Biochemist: The target is ribosomal silencing factor RsfS from a Clostridiales bacterium: MNEAISRGYNDNEQYAKLPSLSGTSPQELAEALRDILDQKKGRDIRVLFVADKTPIADYFVLCTGTSTTQIKGLTDELEYRTGLRGLPPLVIEGRGNGSWVLLDFGSVIVHIFSQQAREFYNLDKLYGPAEAENITETDTKAEETK

The starting design is a 90-residue minibinder: GISREILKSDLQIVLHPLKPGITLEELKKGEINPSPEAVEYVLRYLERMIEFSRRKLREAEEEGDEEEAEFWREAVEELREIERIVERLR

Where do they meet?

Structural biologist: Binder helices 1 and 3 cover a target sheet bearing Val91, Trp100, Leu102 and Asp104, flanked by the Lys53 to Ile56 loop and a helix carrying Tyr127. All structures and binding outcomes here are computed, not measured.

Biochemist: What does Tyr45→Lys do in binder helix 3?

Structural biologist: Predicted affinity rises, making this variant the current lead. Tyrosine rests against target Ile56 and hydrogen-bonds to Asp104. Lysine forms a salt bridge with that aspartate and a hydrogen bond to the Ile56 backbone, so a flexible, positive side chain seems well suited here.

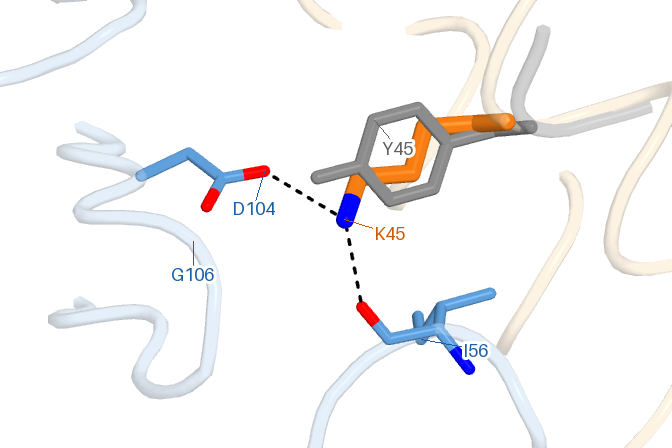
Tyr45→Lys, with the old side chain gray, the new one orange, and target Ile56, Asp104 and Gly106 blue. Only one of the repeated predictions is pictured each time, with dashes for its possible hydrogen bonds; some don't hold up in repeat predictions, and the text doesn't count them.

Biochemist: And reversing that charge with Lys45→Glu?

Structural biologist: That is predicted to destabilize the complex. The salt bridge and backbone hydrogen bond disappear, and the new carboxylate sits near target Asp104, which probably repels it. Lysine stays.

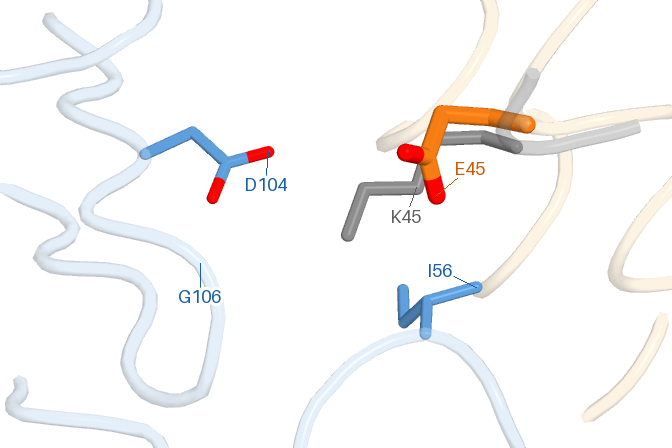
Lys45→Glu beside target Ile56, Asp104 and Gly106.

Biochemist: What about Val14→Tyr in helix 1?

Structural biologist: It is a far poorer predicted binder. Either side chain touches target Ile56, so the contacts alone don't explain it. There may be too little room for an aromatic ring against this loop.

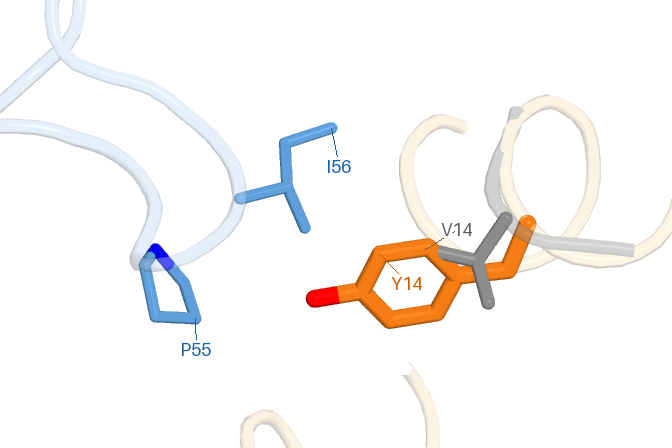
Val14→Tyr with target Pro55 and Ile56.

Biochemist: How does Asp10→Asn/Ile13→Thr/Lys45→Met fare?

Structural biologist: The combination is predicted to be tolerated, without displacing the current lead. Binder Asn10 adds a hydrogen bond to the target's Lys53 backbone. Binder Ile13 occupies a largely hydrophobic pocket of target Ile56, Phe60, Trp100, His111, Leu123 and Tyr127, where threonine reaches only Ile56 and His111. Binder Met45 touches target Ile56 but gives up lysine's polar bonds. Gains may offset losses, but the effects can't be separated.

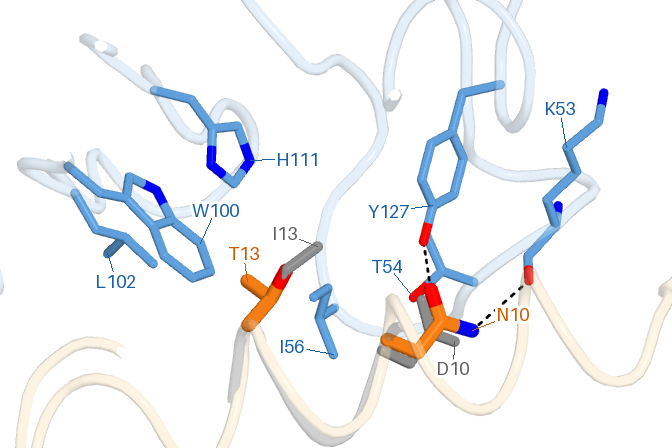
Asp10→Asn/Ile13→Thr among target Lys53, Thr54, Ile56, His111 and Tyr127.

Biochemist: What happens with Met49→Phe in helix 3?

Structural biologist: Predicted affinity falls. Methionine lies across target Pro55 and Ile56, whereas phenylalanine meets only the proline, and binder Ile6 also loses target Leu126. A flexible chain probably follows this loop more closely than a rigid ring can.

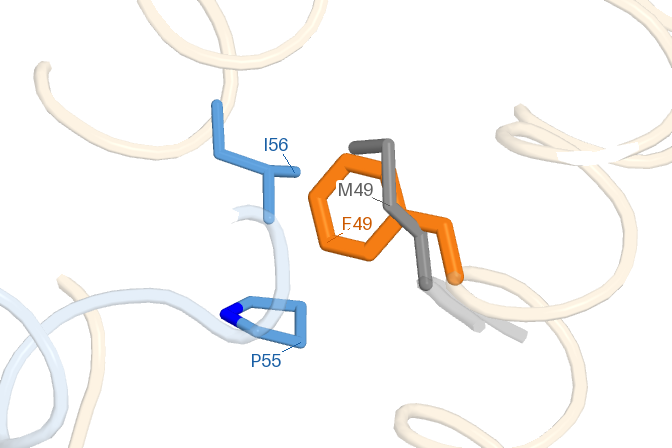
Met49→Phe against target Pro55 and Ile56.

Biochemist: And Gln12→Ala in helix 1?

Structural biologist: Predicted affinity is about the same, and glutamine stays. Its contact with target Tyr121 goes, and alanine merely grazes Trp100, while binder Pro20 picks up target Gly94. The glutamine contact appears dispensable.

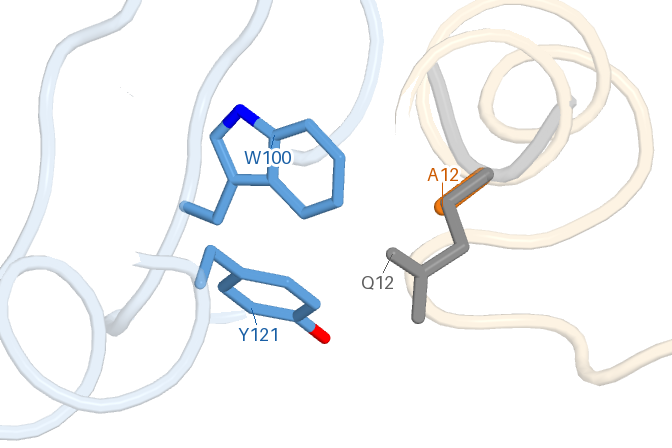
Gln12→Ala near target Trp100 and Tyr121.

Biochemist: What does Ile13→Leu do?

Structural biologist: It is predicted to be severely damaging. Leucine keeps target Ile56, Trp100 and His111 and adds Leu102, but loses Phe60, Leu123 and Tyr127. Binder His16 also loses its hydrogen bond to the target's Trp100 backbone. These isomers differ in branching, so shape probably matters. Threonine, tolerated in the earlier combination, branches next to the backbone just as isoleucine does.

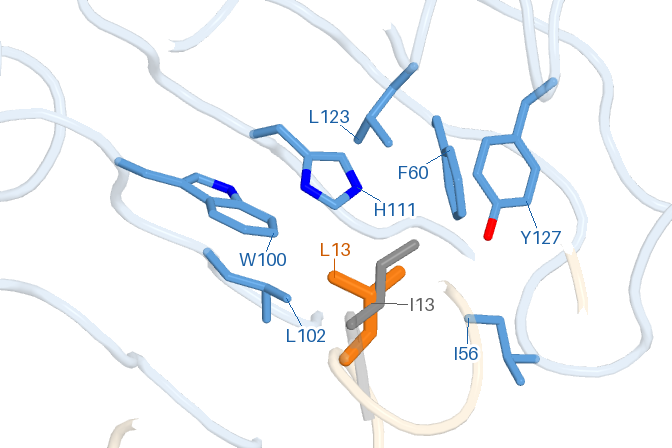
Ile13→Leu among target Ile56, Phe60, Trp100, Leu102, His111, Leu123 and Tyr127.

Biochemist: How about Pro17→Met/Phe52→Trp/Ile85→Ala?

Structural biologist: This variant is a better predicted binder and becomes the current lead. In helix 1, proline touches target Val91 and Glu93, while methionine extends across Val91, Leu102 and Asp104. In helix 3, phenylalanine meets only target Pro55, while the broader tryptophan covers Asp52 through Pro55. Binder position 85, in helix 4, makes no lasting contact either way. Wider coverage of sheet and loop plausibly helps, though no single replacement can take the credit.

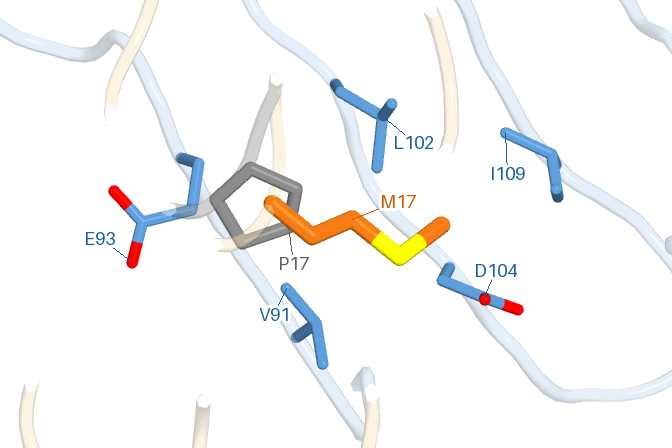
Pro17→Met over target Val91, Glu93, Leu102, Asp104 and Ile109.

Biochemist: What of Ile2→Lys, at the start of helix 1?

Structural biologist: It is predicted to be neutral and isn't kept. A glancing contact with target Leu126 gives way to a hydrogen bond with the Lys125 backbone. At the interface rim, competition from water may leave such a bond worth little.

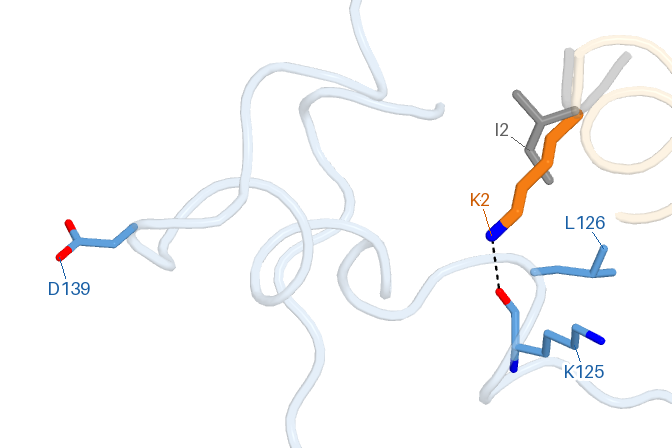
Ile2→Lys near target Lys125, Leu126 and Asp139.

Biochemist: And Ile13→Arg?

Structural biologist: Predicted affinity falls sharply. Arginine loses isoleucine's pocket contacts and only brushes target Leu102, while binder Ser9 and Asp10 lose hydrogen bonds involving target Tyr127. The pocket probably cannot house a long, charged side chain, so the binder shifts.

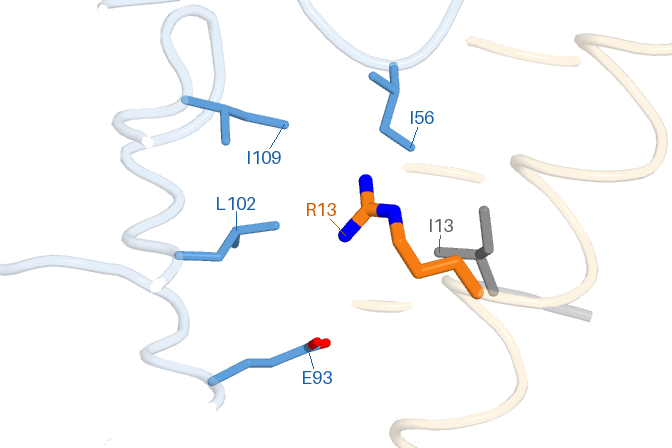
Ile13→Arg, with the old binder laid onto the new pose, near target Ile56, Glu93, Leu102 and Ile109.

Biochemist: What comes of Gln12→Glu/His16→Met/Trp52→Phe?

Structural biologist: Predicted affinity hardly moves, so the current lead stands. Binder Glu12 keeps target Tyr121 and adds Trp100. Binder Met16 gains target Glu93 but lacks histidine's hydrogen bond to the Trp100 backbone, and binder Phe52 retreats to target Pro55 alone. These changes may cancel, or the tryptophan may matter less than its footprint suggests.

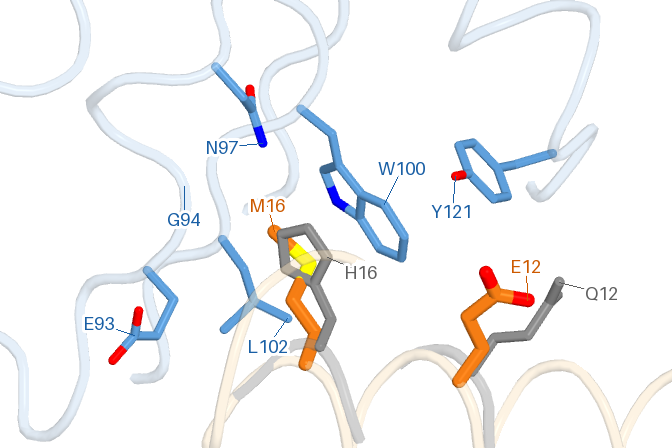
Gln12→Glu/His16→Met with target Glu93, Trp100, Leu102 and Tyr121.

Biochemist: What about Glu68→Ser in helix 4?

Structural biologist: The replacement is predicted to be tolerated, with no gain, and isn't carried forward. Neither side chain holds a steady contact with the target, which fits that result.

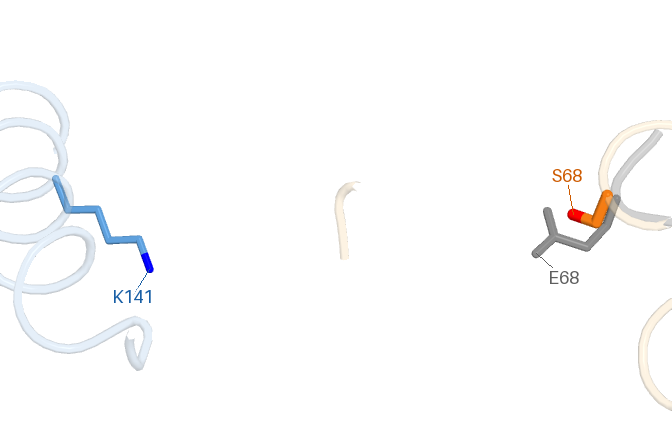
Glu68→Ser with target Lys141.

Biochemist: And His16→Tyr in helix 1?

Structural biologist: That is predicted to stabilize the complex, and it joins the current lead. Tyrosine preserves histidine's contacts with target Trp100 and Leu102, including the hydrogen bond to the Trp100 backbone. It also reaches target Glu93 and Gly94 and hydrogen-bonds to Asn97. The longer aromatic side chain with its polar tip seems to link the sheet to the adjoining loop.

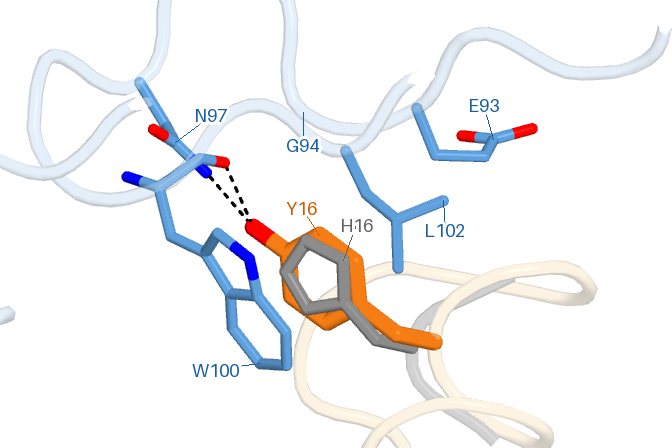
His16→Tyr among target Glu93, Gly94, Asn97, Trp100 and Leu102.

Biochemist: What does Tyr16→Leu do there?

Structural biologist: It gives a much poorer predicted binder. Leucine still touches target Glu93 and Leu102, but loses Gly94, Asn97 and Trp100, hydrogen bonds included. Methionine also lacked those bonds yet was tolerated in combination, so failing to reach target Trp100 may be an important part of the cost.

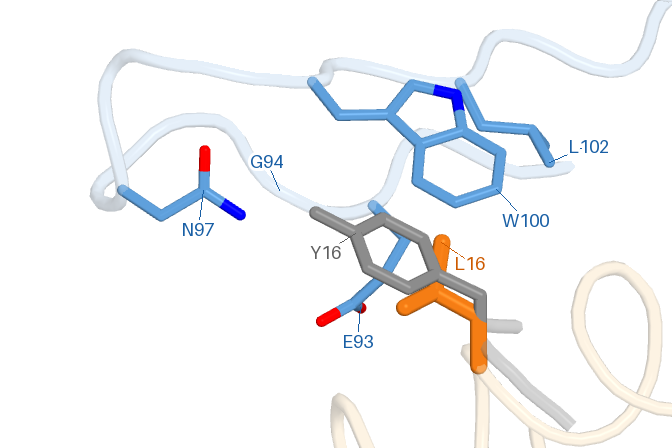
Tyr16→Leu among target Glu93, Gly94, Asn97, Trp100 and Leu102.

Biochemist: How does Tyr41→Phe in helix 3 compare?

Structural biologist: Predicted affinity is essentially unchanged, and tyrosine stays. Removing the hydroxyl costs a hydrogen bond to target Asp104, but the ring still lies against Leu90, Val91 and Asp104. That bond apparently adds little, perhaps because binder Lys45 already pairs with the aspartate.

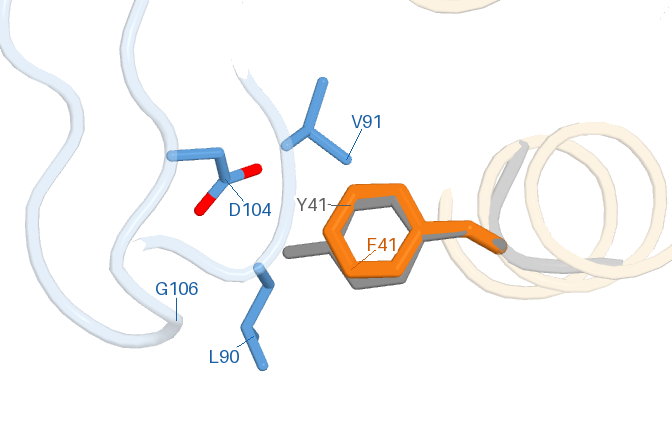
Tyr41→Phe beside target Leu90, Val91, Asp104 and Gly106.

Biochemist: And Ile2→Phe?

Structural biologist: It is predicted to be neutral and is set aside. Isoleucine touches target Leu126, whereas the ring leans on Lys125, and binder Ile6 takes up the Leu126 contact. Together with the lysine variant, this suggests a permissive edge position.

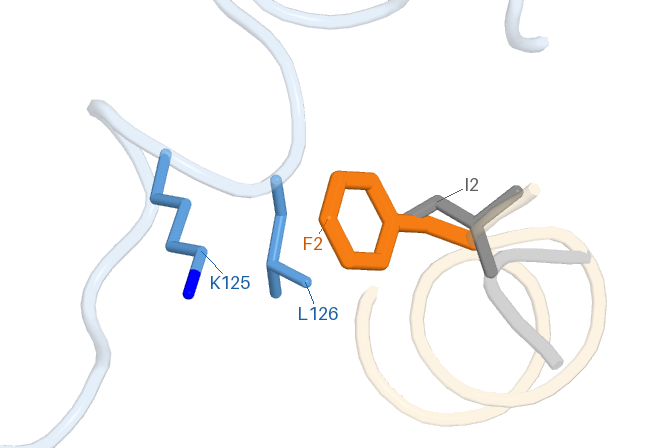
Ile2→Phe near target Lys125 and Leu126.

Biochemist: What does Asp10→Asn do on its own?

Structural biologist: Predicted affinity holds level, so aspartate remains. Both residues hydrogen-bond to target Thr54 and Tyr127. Asparagine adds a bond to the target's Lys53 backbone and rests against Thr54 instead of Ile56, while binder Ile13 loses target Leu123. Hydrogen bonding here seems to work without the negative charge.

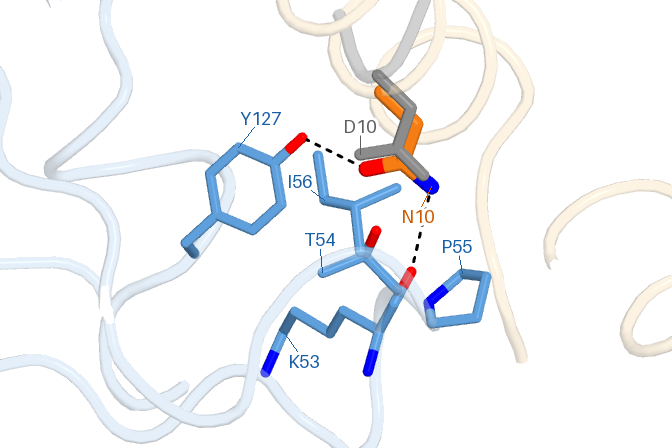
Asp10→Asn with target Lys53, Thr54, Pro55, Ile56 and Tyr127.

Biochemist: What about Ile13→Lys?

Structural biologist: It is predicted to destabilize the complex greatly. Lysine keeps target Ile56, Trp100, His111 and Leu123, trading Phe60 for Tyr127. Similar contacts can hide a large penalty: this probably buries an unpaired charge, and it also removes the branch next to the backbone. Isoleucine stays.

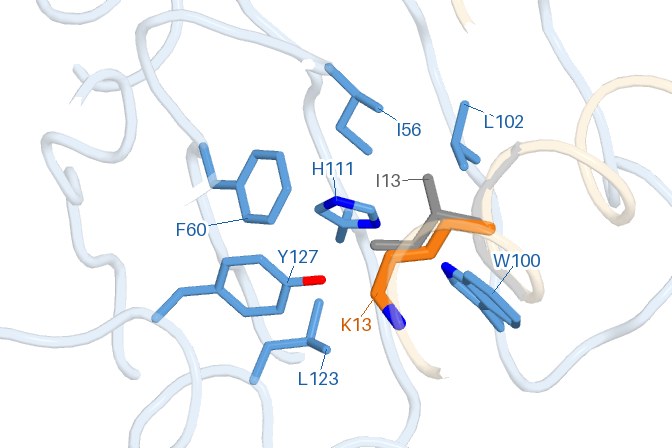
Ile13→Lys among target Ile56, Phe60, Trp100, His111, Leu123 and Tyr127.

Biochemist: Which design comes out best overall?

Structural biologist: The one carrying His16→Tyr/Pro17→Met/Tyr45→Lys/Phe52→Trp/Ile85→Ala, a far better predicted binder than the start, with a confidently modelled interface: GISREILKSDLQIVLYMLKPGITLEELKKGEINPSPEAVEYVLRKLERMIEWSRRKLREAEEEGDEEEAEFWREAVEELREIERAVERLR

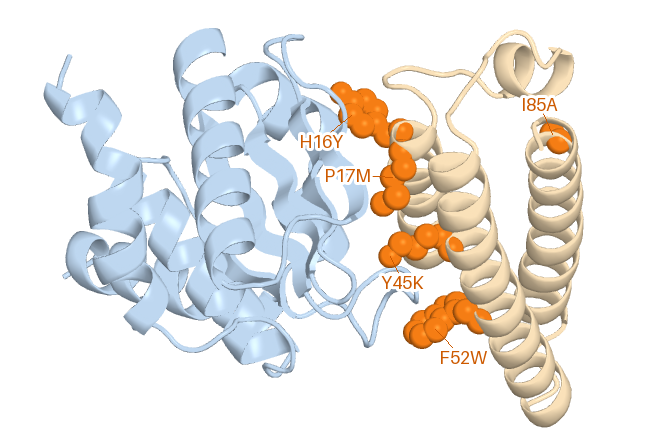
The whole final complex, with the target pale blue, the binder pale orange and side chains that differ from the start as orange spheres.

Biochemist: So what does this target want from a binder?

Structural biologist: On helix 1, the predictions favor isoleucine at 13 for the hydrophobic pocket, compact valine at 14, and tyrosine at 16 reaching target Trp100 and Asn97. Position 10 can hydrogen-bond as either aspartate or asparagine. On helix 3, they favor lysine at 45 facing target Asp104 and flexible methionine at 49 against the loop. Binder Met17 and Trp52 widen the coverage, though their predicted benefit is seen only together with Ala85. Binder positions 2, 12 and 68 accept the replacements tried, and 41 takes tyrosine or phenylalanine.

The predictions disfavor leucine or a positive charge at binder position 13, tyrosine at 14, leucine at 16, a negative charge at 45 and phenylalanine at 49.